# Reading a nanobody interface with the Lj965 prophage protein

A histidine sits on a loop of the Lj965 prophage protein from Lactobacillaceae, beside a stretch of β-strands. Its ring can both pack against neighbours and form hydrogen bonds, and it does both with the nanobody examined here. Every structure and outcome that follows comes from computation, not from experiment.

Target sequence: MDKLQLTDKQAHTLIHCLKNVLDTHSKTLSNGDRGKFTLESTRVENVPQYFQVDYMYDVDDIHINLMDLKTHHTLIRINLDTKFHNNSDGKVRGHRVEVFSVAEFEAKHDSFTHIKAYPFPYDGLNDTNDFLEAMQELLDYTNVHKQNRINIVIASDLDI

Starting nanobody: QLQLVETGGGLVKPGGSLRLSCVVSGFTSSDATMAWVRQAPGKELEWVSSIILDKGLTYYEDSVKGRFTISTDNAKNTLYLQMSSLKPEDTAVYYCARYPNDFFKEYEEHWGQGTQVTVSS

Backbone model:
Amino acid sequence: MDKLQLTDKQAHTLIHCLKNVLDTHSKTLSNGDRGKFTLESTRVENVPQYFQVDYMYDVDDIHINLMDLKTHHTLIRINLDTKFHNNSDGKVRGHRVEVFSVAEFEAKHDSFTHIKAYPFPYDGLNDTNDFLEAMQELLDYTNVHKQNRINIVIASDLDI
Amino acid sequence: QLQLVETGGGLVKPGGSLRLSCVVSGFTSSDATMAWVRQAPGKELEWVSSIILDKGLTYYEDSVKGRFTISTDNAKNTLYLQMSSLKPEDTAVYYCARYPNDFFKEYEEHWGQGTQVTVSS
């Protein structure tokens, strides 16, 4: 893509606008499992806005992503792993938050990277080693009202 | 291999109508967003309309709202753009695009070759 379809201000509005879970989501997660669910907001415009949360659960390898389905841009992502992200101005190693950035898109010159990484804590978003805590942190930060419509449990090999 | 082929473009007078078609072949799923994007001569690509396939949810650029209708026929793996009340400023090459709604495959977008729409007296 030669141009982003969002400004930083628009992305900030989309990150923080009130969202509801579109369809009830239930999943029991084992190592390596993935899932996703759709969110809806009508407070940004007179037209419904839709978002998708994608997640991957594994030991020491947790990823949770919020994407705007209209523009297909990533808004914010939590990565809880031991790897690193190469920002245009340096590396961020370990647990990190990646946030939509026009400046990073322009600095990278690769026509697709539009997120910049920050260490925890980020803007009130707190670190954790637990998937369910990380999901709750993201949903709170992005103003998602769950209303018992997200039912995720972690299968435990030790409790079988 | 996934392929998108647009048809239905042509020359039409102002106020006229056209229906564009985009046939999707190869591996496909309803876990995607499909869009119509246009490029007028000497201009950048302009997003026109999108549909979130599995939800049937549609979006329109302000200048086409009320004149254009995006739709699908899942039995034929075809995306449509019904255009009415066409204006000279709608003259462009219209592209069909497909974006997977899978975070881990975000880079696998696909585009058709485009179809020319010309609105002229």

Numbering runs sequentially along each chain, with no antibody scheme, making that histidine target His72. Each round mutates the parent sequence, meaning the best binder so far. CDR1, CDR2 and CDR3 are the binder's three variable loops.

## CDR1 and a lysine on the strands

Round 1. Binder Asp31, in CDR1, forms a salt bridge with target Lys36. Does mutating Asp31 to Ile retain, exceed or fall short of the parent sequence's binding?

Prediction: It falls far short. The variant cannot be placed reliably on the target. Isoleucine has no charge to offer the lysine, so the lost salt bridge is the likely cause. Asp31 stays.

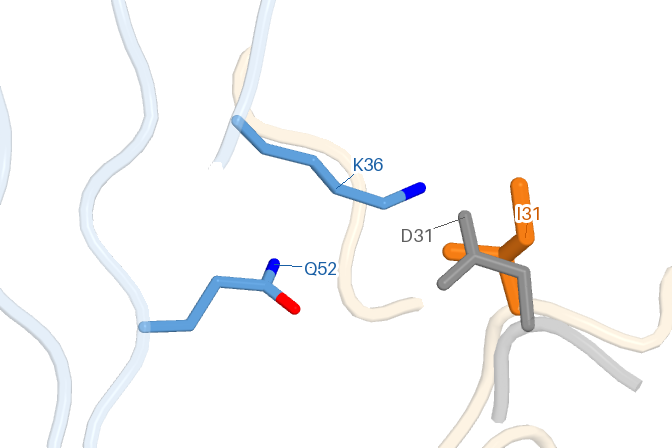
Asp31 to Ile, with the old side chain in gray, the new one in orange, and target Lys36 and Gln52 in blue. These views use one predicted model apiece and draw its polar contacts as dashes; the description keeps to bonds found in a majority of the models.

## CDR2 and CDR3 across the strands

Round 2. In the binder, Tyr59 of CDR2 rests against target Pro48, Tyr50 and Lys70, while Phe103 of CDR3 lies on target Asp54, Asn65 and Arg77. Imagine changing both Tyr59 to Trp and Phe103 to Arg. How would affinity compare?

Prediction: Much higher affinity, and both mutations enter the parent sequence. Trp59 keeps the tyrosine's partners, reaches target Leu69 and hydrogen bonds to the backbone of target Pro48. Arg103 still touches target Asp54 and Asn65, with hydrogen bonds involving backbone atoms to target Asp54 and His72. Binder Phe104 also gains contact with target Asp54, Tyr55 and His63. The larger ring at 59 plausibly covers its patch better, but neither mutation can be credited alone.

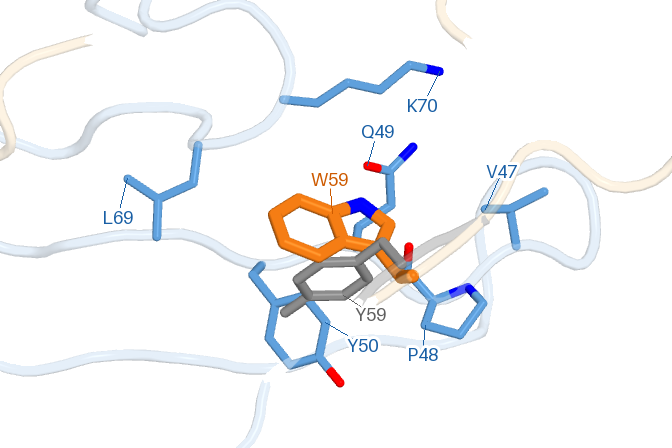
Tyr59 to Trp near target Pro48, Tyr50, Leu69 and Lys70, with the old binder laid onto the new pose.

Round 3. Binder Arg103 now engages target Asp54, Asn65 and the His72 backbone. What's the verdict on Arg103 to Trp?

Prediction: Favourable, with improved binding, so Trp103 is carried forward. It lies across target Asp54, His63, Asn65 and Arg77 and hydrogen bonds to that asparagine. Binder Phe104 gives up target Asp54 and His63, and binder Trp47 loses target Val47. A broad ring with a hydrogen bond donor may suit this polar surface, and it avoids bringing positive charge near target Arg77.

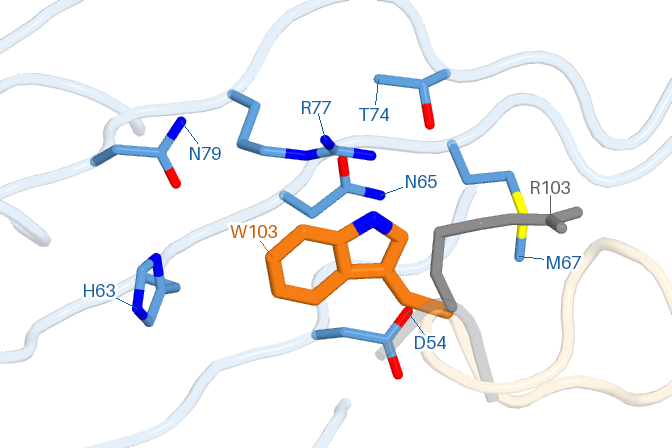
Arg103 to Trp, with target residues including Asp54, His63, Asn65 and Arg77.

## The His72 loop and the Tyr50 patch of the target

Round 4. Binder Thr33, in CDR1, sits against target His72. Does the Thr33 to Asn variant match, beat or trail the parent sequence?

Prediction: It trails in binding, and Thr33 stays. Asn33 hydrogen bonds to target His72, as binder Glu106 now does to target Thr74. However, binder Trp59 slips off target Pro48 and Lys70, and binder Asn101 loses its backbone hydrogen bond to target Lys36. The new bonds seem to come at the price of a poorer fit elsewhere.

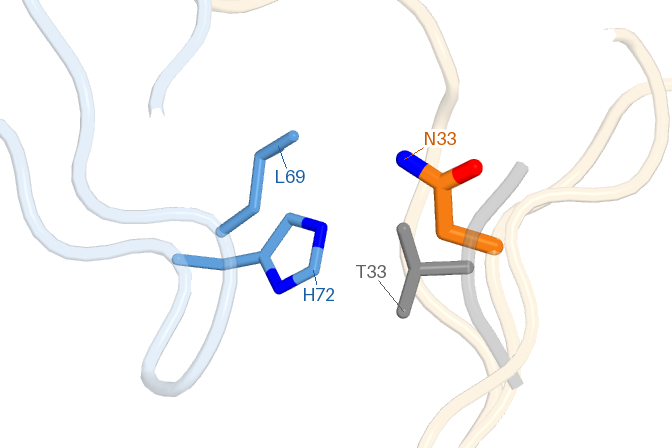
Thr33 to Asn beside target Leu69 and His72.

Round 5. Binder Trp59 covers target Pro48, Tyr50, Leu69 and Lys70. Picture a binder that differs only by Trp59 to Glu. What happens to its affinity?

Prediction: Far lower affinity, so the mutation is dropped. Glu59 touches only target Tyr50 and forms no salt bridge with target Lys70. Added packing between binder framework Glu44 and target Lys3 does not compensate. The patch appears to reward nonpolar coverage more than a charge that complements its lysine.

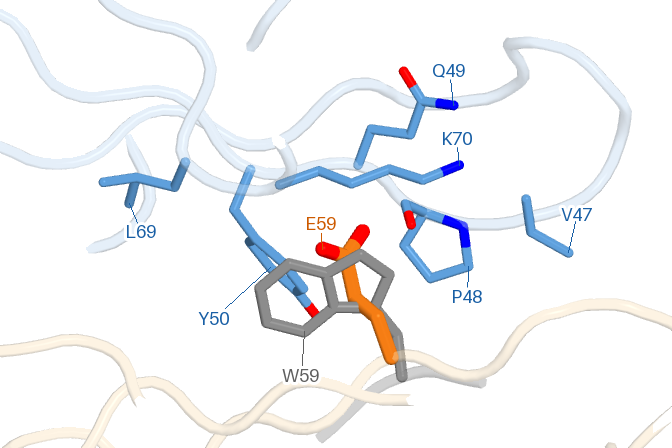
Trp59 to Glu, with target residues including Pro48, Tyr50, Leu69 and Lys70.

Round 6. Back in CDR1, the binder's Thr33 leans on target His72. How should we judge Thr33 to Met?

Prediction: Strongly unfavourable, with much weaker binding, and threonine is kept. No dependable bound arrangement emerges. Methionine and asparagine differ in polarity, but both are longer than threonine, which suggests that room beside the histidine is limited.

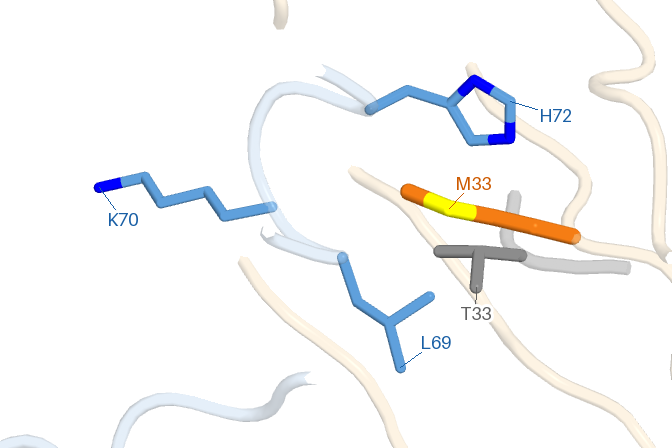
Thr33 to Met near target Leu69, Lys70 and His72.

Round 7. The ring of binder Trp59 spans target Pro48, Tyr50, Leu69 and Lys70. Does Trp59 to Val preserve, raise or reduce binding?

Prediction: It reduces binding greatly, and the parent sequence stands. Like glutamate, valine reaches only target Tyr50, and binder Glu44 again settles against target Lys3. Being hydrophobic is apparently not enough here without the size to cross the patch.

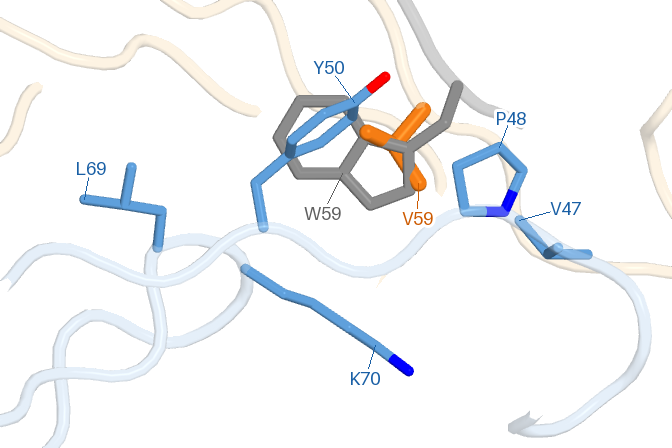
Trp59 to Val among target Val47, Pro48, Tyr50, Leu69 and Lys70.

## Charged and aromatic side chains of CDR2 and CDR3

Round 8. Binder Lys55, in CDR2, forms a salt bridge with target Asp23 and touches target Leu22 and Thr38. Binder Tyr99, in CDR3, rests against target His72. Suppose we mutate Lys55 to Asn and Tyr99 to Thr together. How would affinity compare?

Prediction: Much lower affinity, and neither mutation is kept. The model finds no convincing way to dock this variant. Asparagine lacks the lysine's charge and threonine lacks the tyrosine's ring, so either loss, or both, could be responsible.

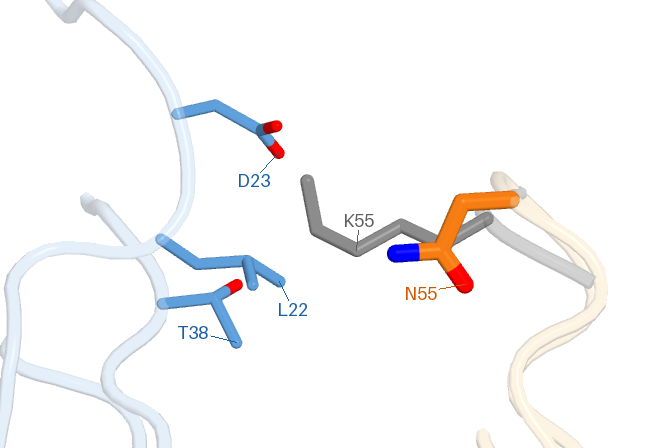
Lys55 to Asn near target Leu22, Asp23 and Thr38, with the variant laid onto the earlier design's pose.

Round 9. Binder Asp102, in CDR3, lies close to another negative charge, target Asp54. What's the verdict on Asp102 to Trp?

Prediction: Very unfavourable, with far weaker binding, so Asp102 remains. The variant's placement is too uncertain for contacts to explain why. Tryptophan may be too bulky, or aspartate may help shape the loop. Removing an apparent repulsion does not guarantee a gain.

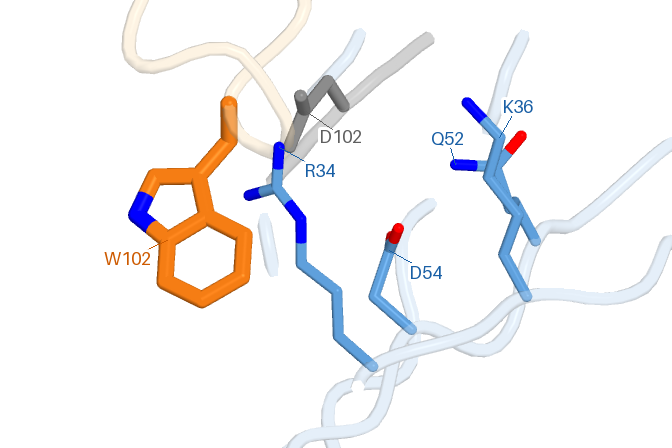
Asp102 to Trp near target Arg34, Lys36, Gln52 and Asp54, with the variant superimposed on the earlier design's pose.

Round 10. Binder Trp103 covers target Asp54, His63, Asn65 and Arg77, hydrogen bonding to the asparagine. Does Trp103 to Asp retain, exceed or fall short of the parent sequence's binding?

Prediction: It falls short by a wide margin, and Trp103 stays. Asp103 contacts only target Asp54, pressing like charges together, although binder Asp102 is no longer near that residue. Lost coverage and repulsion probably both contribute.

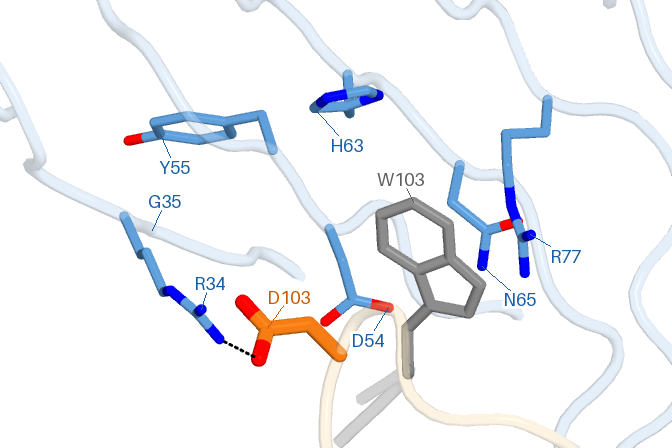
Trp103 to Asp, with target residues including Asp54, His63, Asn65 and Arg77.

Round 11. Next along CDR3, binder Phe104 lies against target Arg34 and Met56. Imagine that the only change is Phe104 to Leu. Where would affinity stand?

Prediction: Higher than before, and Leu104 joins the parent sequence. Leucine only grazes the same target residues, but binder Trp103 now reaches target Met56, and binder Glu106 hydrogen bonds to target Thr74. The smaller side chain may let its neighbours settle closer.

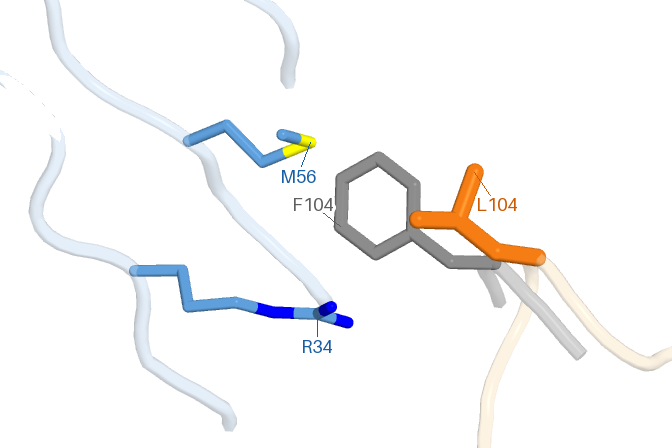
Phe104 to Leu beside target Arg34 and Met56.

Round 12. Binder Leu104 brushes target Arg34 and Met56. Binder Tyr107, also in CDR3, touches target Met1 and Phe112, and hydrogen bonds to the target's Phe112 backbone and His114. What's the call on Leu104 to Val combined with Tyr107 to Trp?

Prediction: Unfavourable, with weaker binding, so both are set aside. Val104 keeps the same faint contacts, while Trp107 finds no lasting partner. The bigger ring may fit poorly, or valine may alter the loop, and this round cannot separate the two.

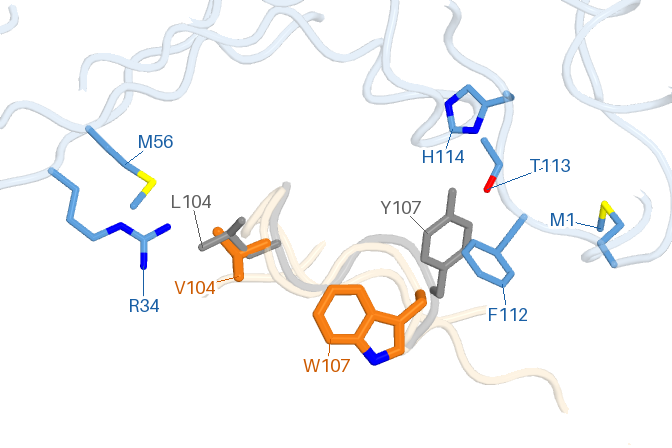
Leu104 to Val and Tyr107 to Trp, with target residues including Arg34, Met56, Phe112 and His114.

## Aromatic contacts with the target's loops

Round 13. The ring of binder Tyr99 meets target His72. Does the Tyr99 to Gln variant match, beat or trail the parent sequence?

Prediction: Its binding trails far behind, and Tyr99 is retained. No trustworthy model of the complex results. Glutamine can hydrogen bond but has no aromatic face, so packing between the rings probably matters. Losing this tyrosine could also account for round 8, leaving the importance of binder Lys55 unsettled.

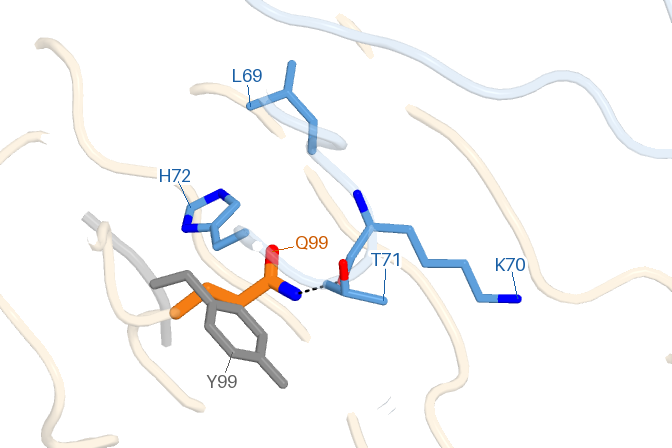
Tyr99 to Gln near target Leu69, Lys70, Thr71 and His72.

Round 14. In CDR2, binder Trp59 still lies over target Pro48, Tyr50, Leu69 and Lys70. Consider a version carrying Trp59 to Thr. How would its affinity compare?

Prediction: Lower affinity, so Trp59 stays. Threonine holds target Pro48 and Tyr50 but misses Leu69 and Lys70. Keeping the proline contact may explain why the drop is milder than with glutamate or valine, though the parent sequence has changed since those rounds.

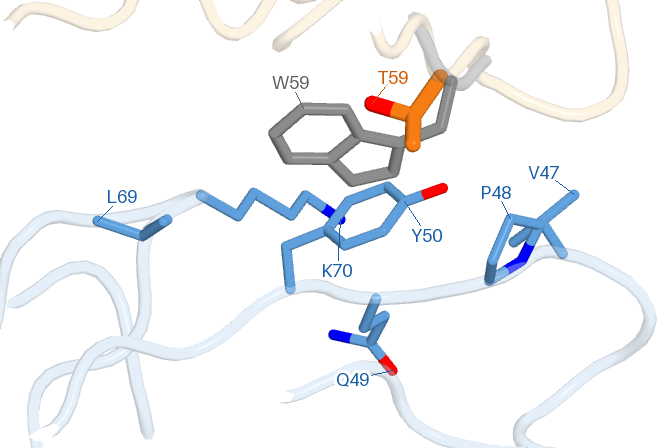
Trp59 to Thr, with target residues including Pro48, Tyr50, Leu69 and Lys70.

Round 15. Binder Tyr107 rests on target Met1 and Phe112, with hydrogen bonds to the target's Phe112 backbone and His114. What's the verdict on Tyr107 to Gly?

Prediction: Favourable, with improved binding, and Gly107 is adopted. Glycine merely skims target Phe112, while binder Glu106 gains contact with target His73. The contacts alone do not explain the gain, since so much is given up. Extra room or backbone flexibility may help the glutamate seat itself.

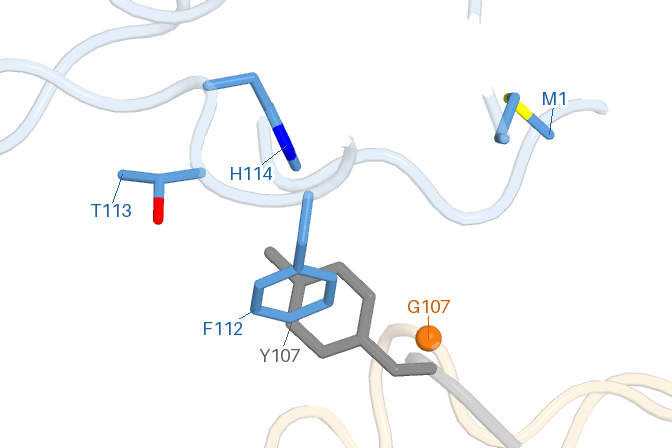
Tyr107 to Gly near target Met1, Phe112, Thr113 and His114.

## The interface as a whole

The best design combines Tyr59 to Trp, Phe103 to Trp, Phe104 to Leu and Tyr107 to Gly. It is predicted to bind far better than the starting nanobody, with a confidently modelled interface.

Final sequence: QLQLVETGGGLVKPGGSLRLSCVVSGFTSSDATMAWVRQAPGKELEWVSSIILDKGLTWYEDSVKGRFTISTDNAKNTLYLQMSSLKPEDTAVYYCARYPNDWLKEGEEHWGQGTQVTVSS

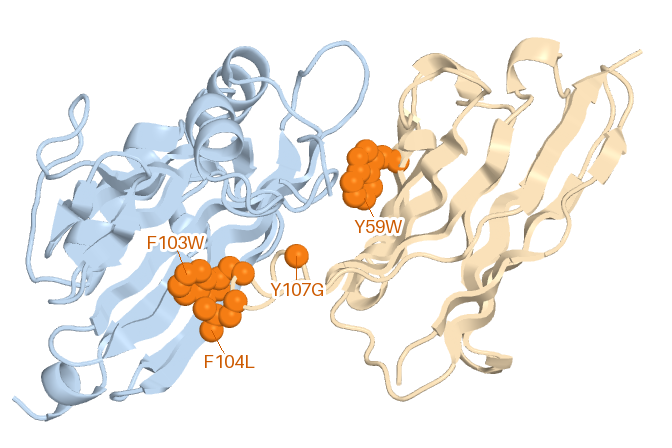
The whole final complex, with the target in pale blue, the binder in pale orange, and side chains that differ from the start as orange spheres.

The predictions favor a binder anchored by broad aromatic side chains. Trp59 covers target Pro48, Tyr50, Leu69 and Lys70, while Trp103 covers target Asp54, His63, Asn65 and Arg77. Around target His72, they favor a compact Thr33 and an aromatic Tyr99, and opposite target Lys36, an acidic Asp31. Binder Glu44 and Lys55 add salt bridges and binder Asn101 adds hydrogen bonds, though none is tested alone.

Later in CDR3, the predictions favor less bulk. With Leu104 and Gly107 in place, binder Glu106 engages target His73, Thr74 and His114. They argue against small side chains at binder position 59, acids at 59 or 103, longer residues at 33, tryptophan at 102, and giving up either the charge at 31 or the ring at 99.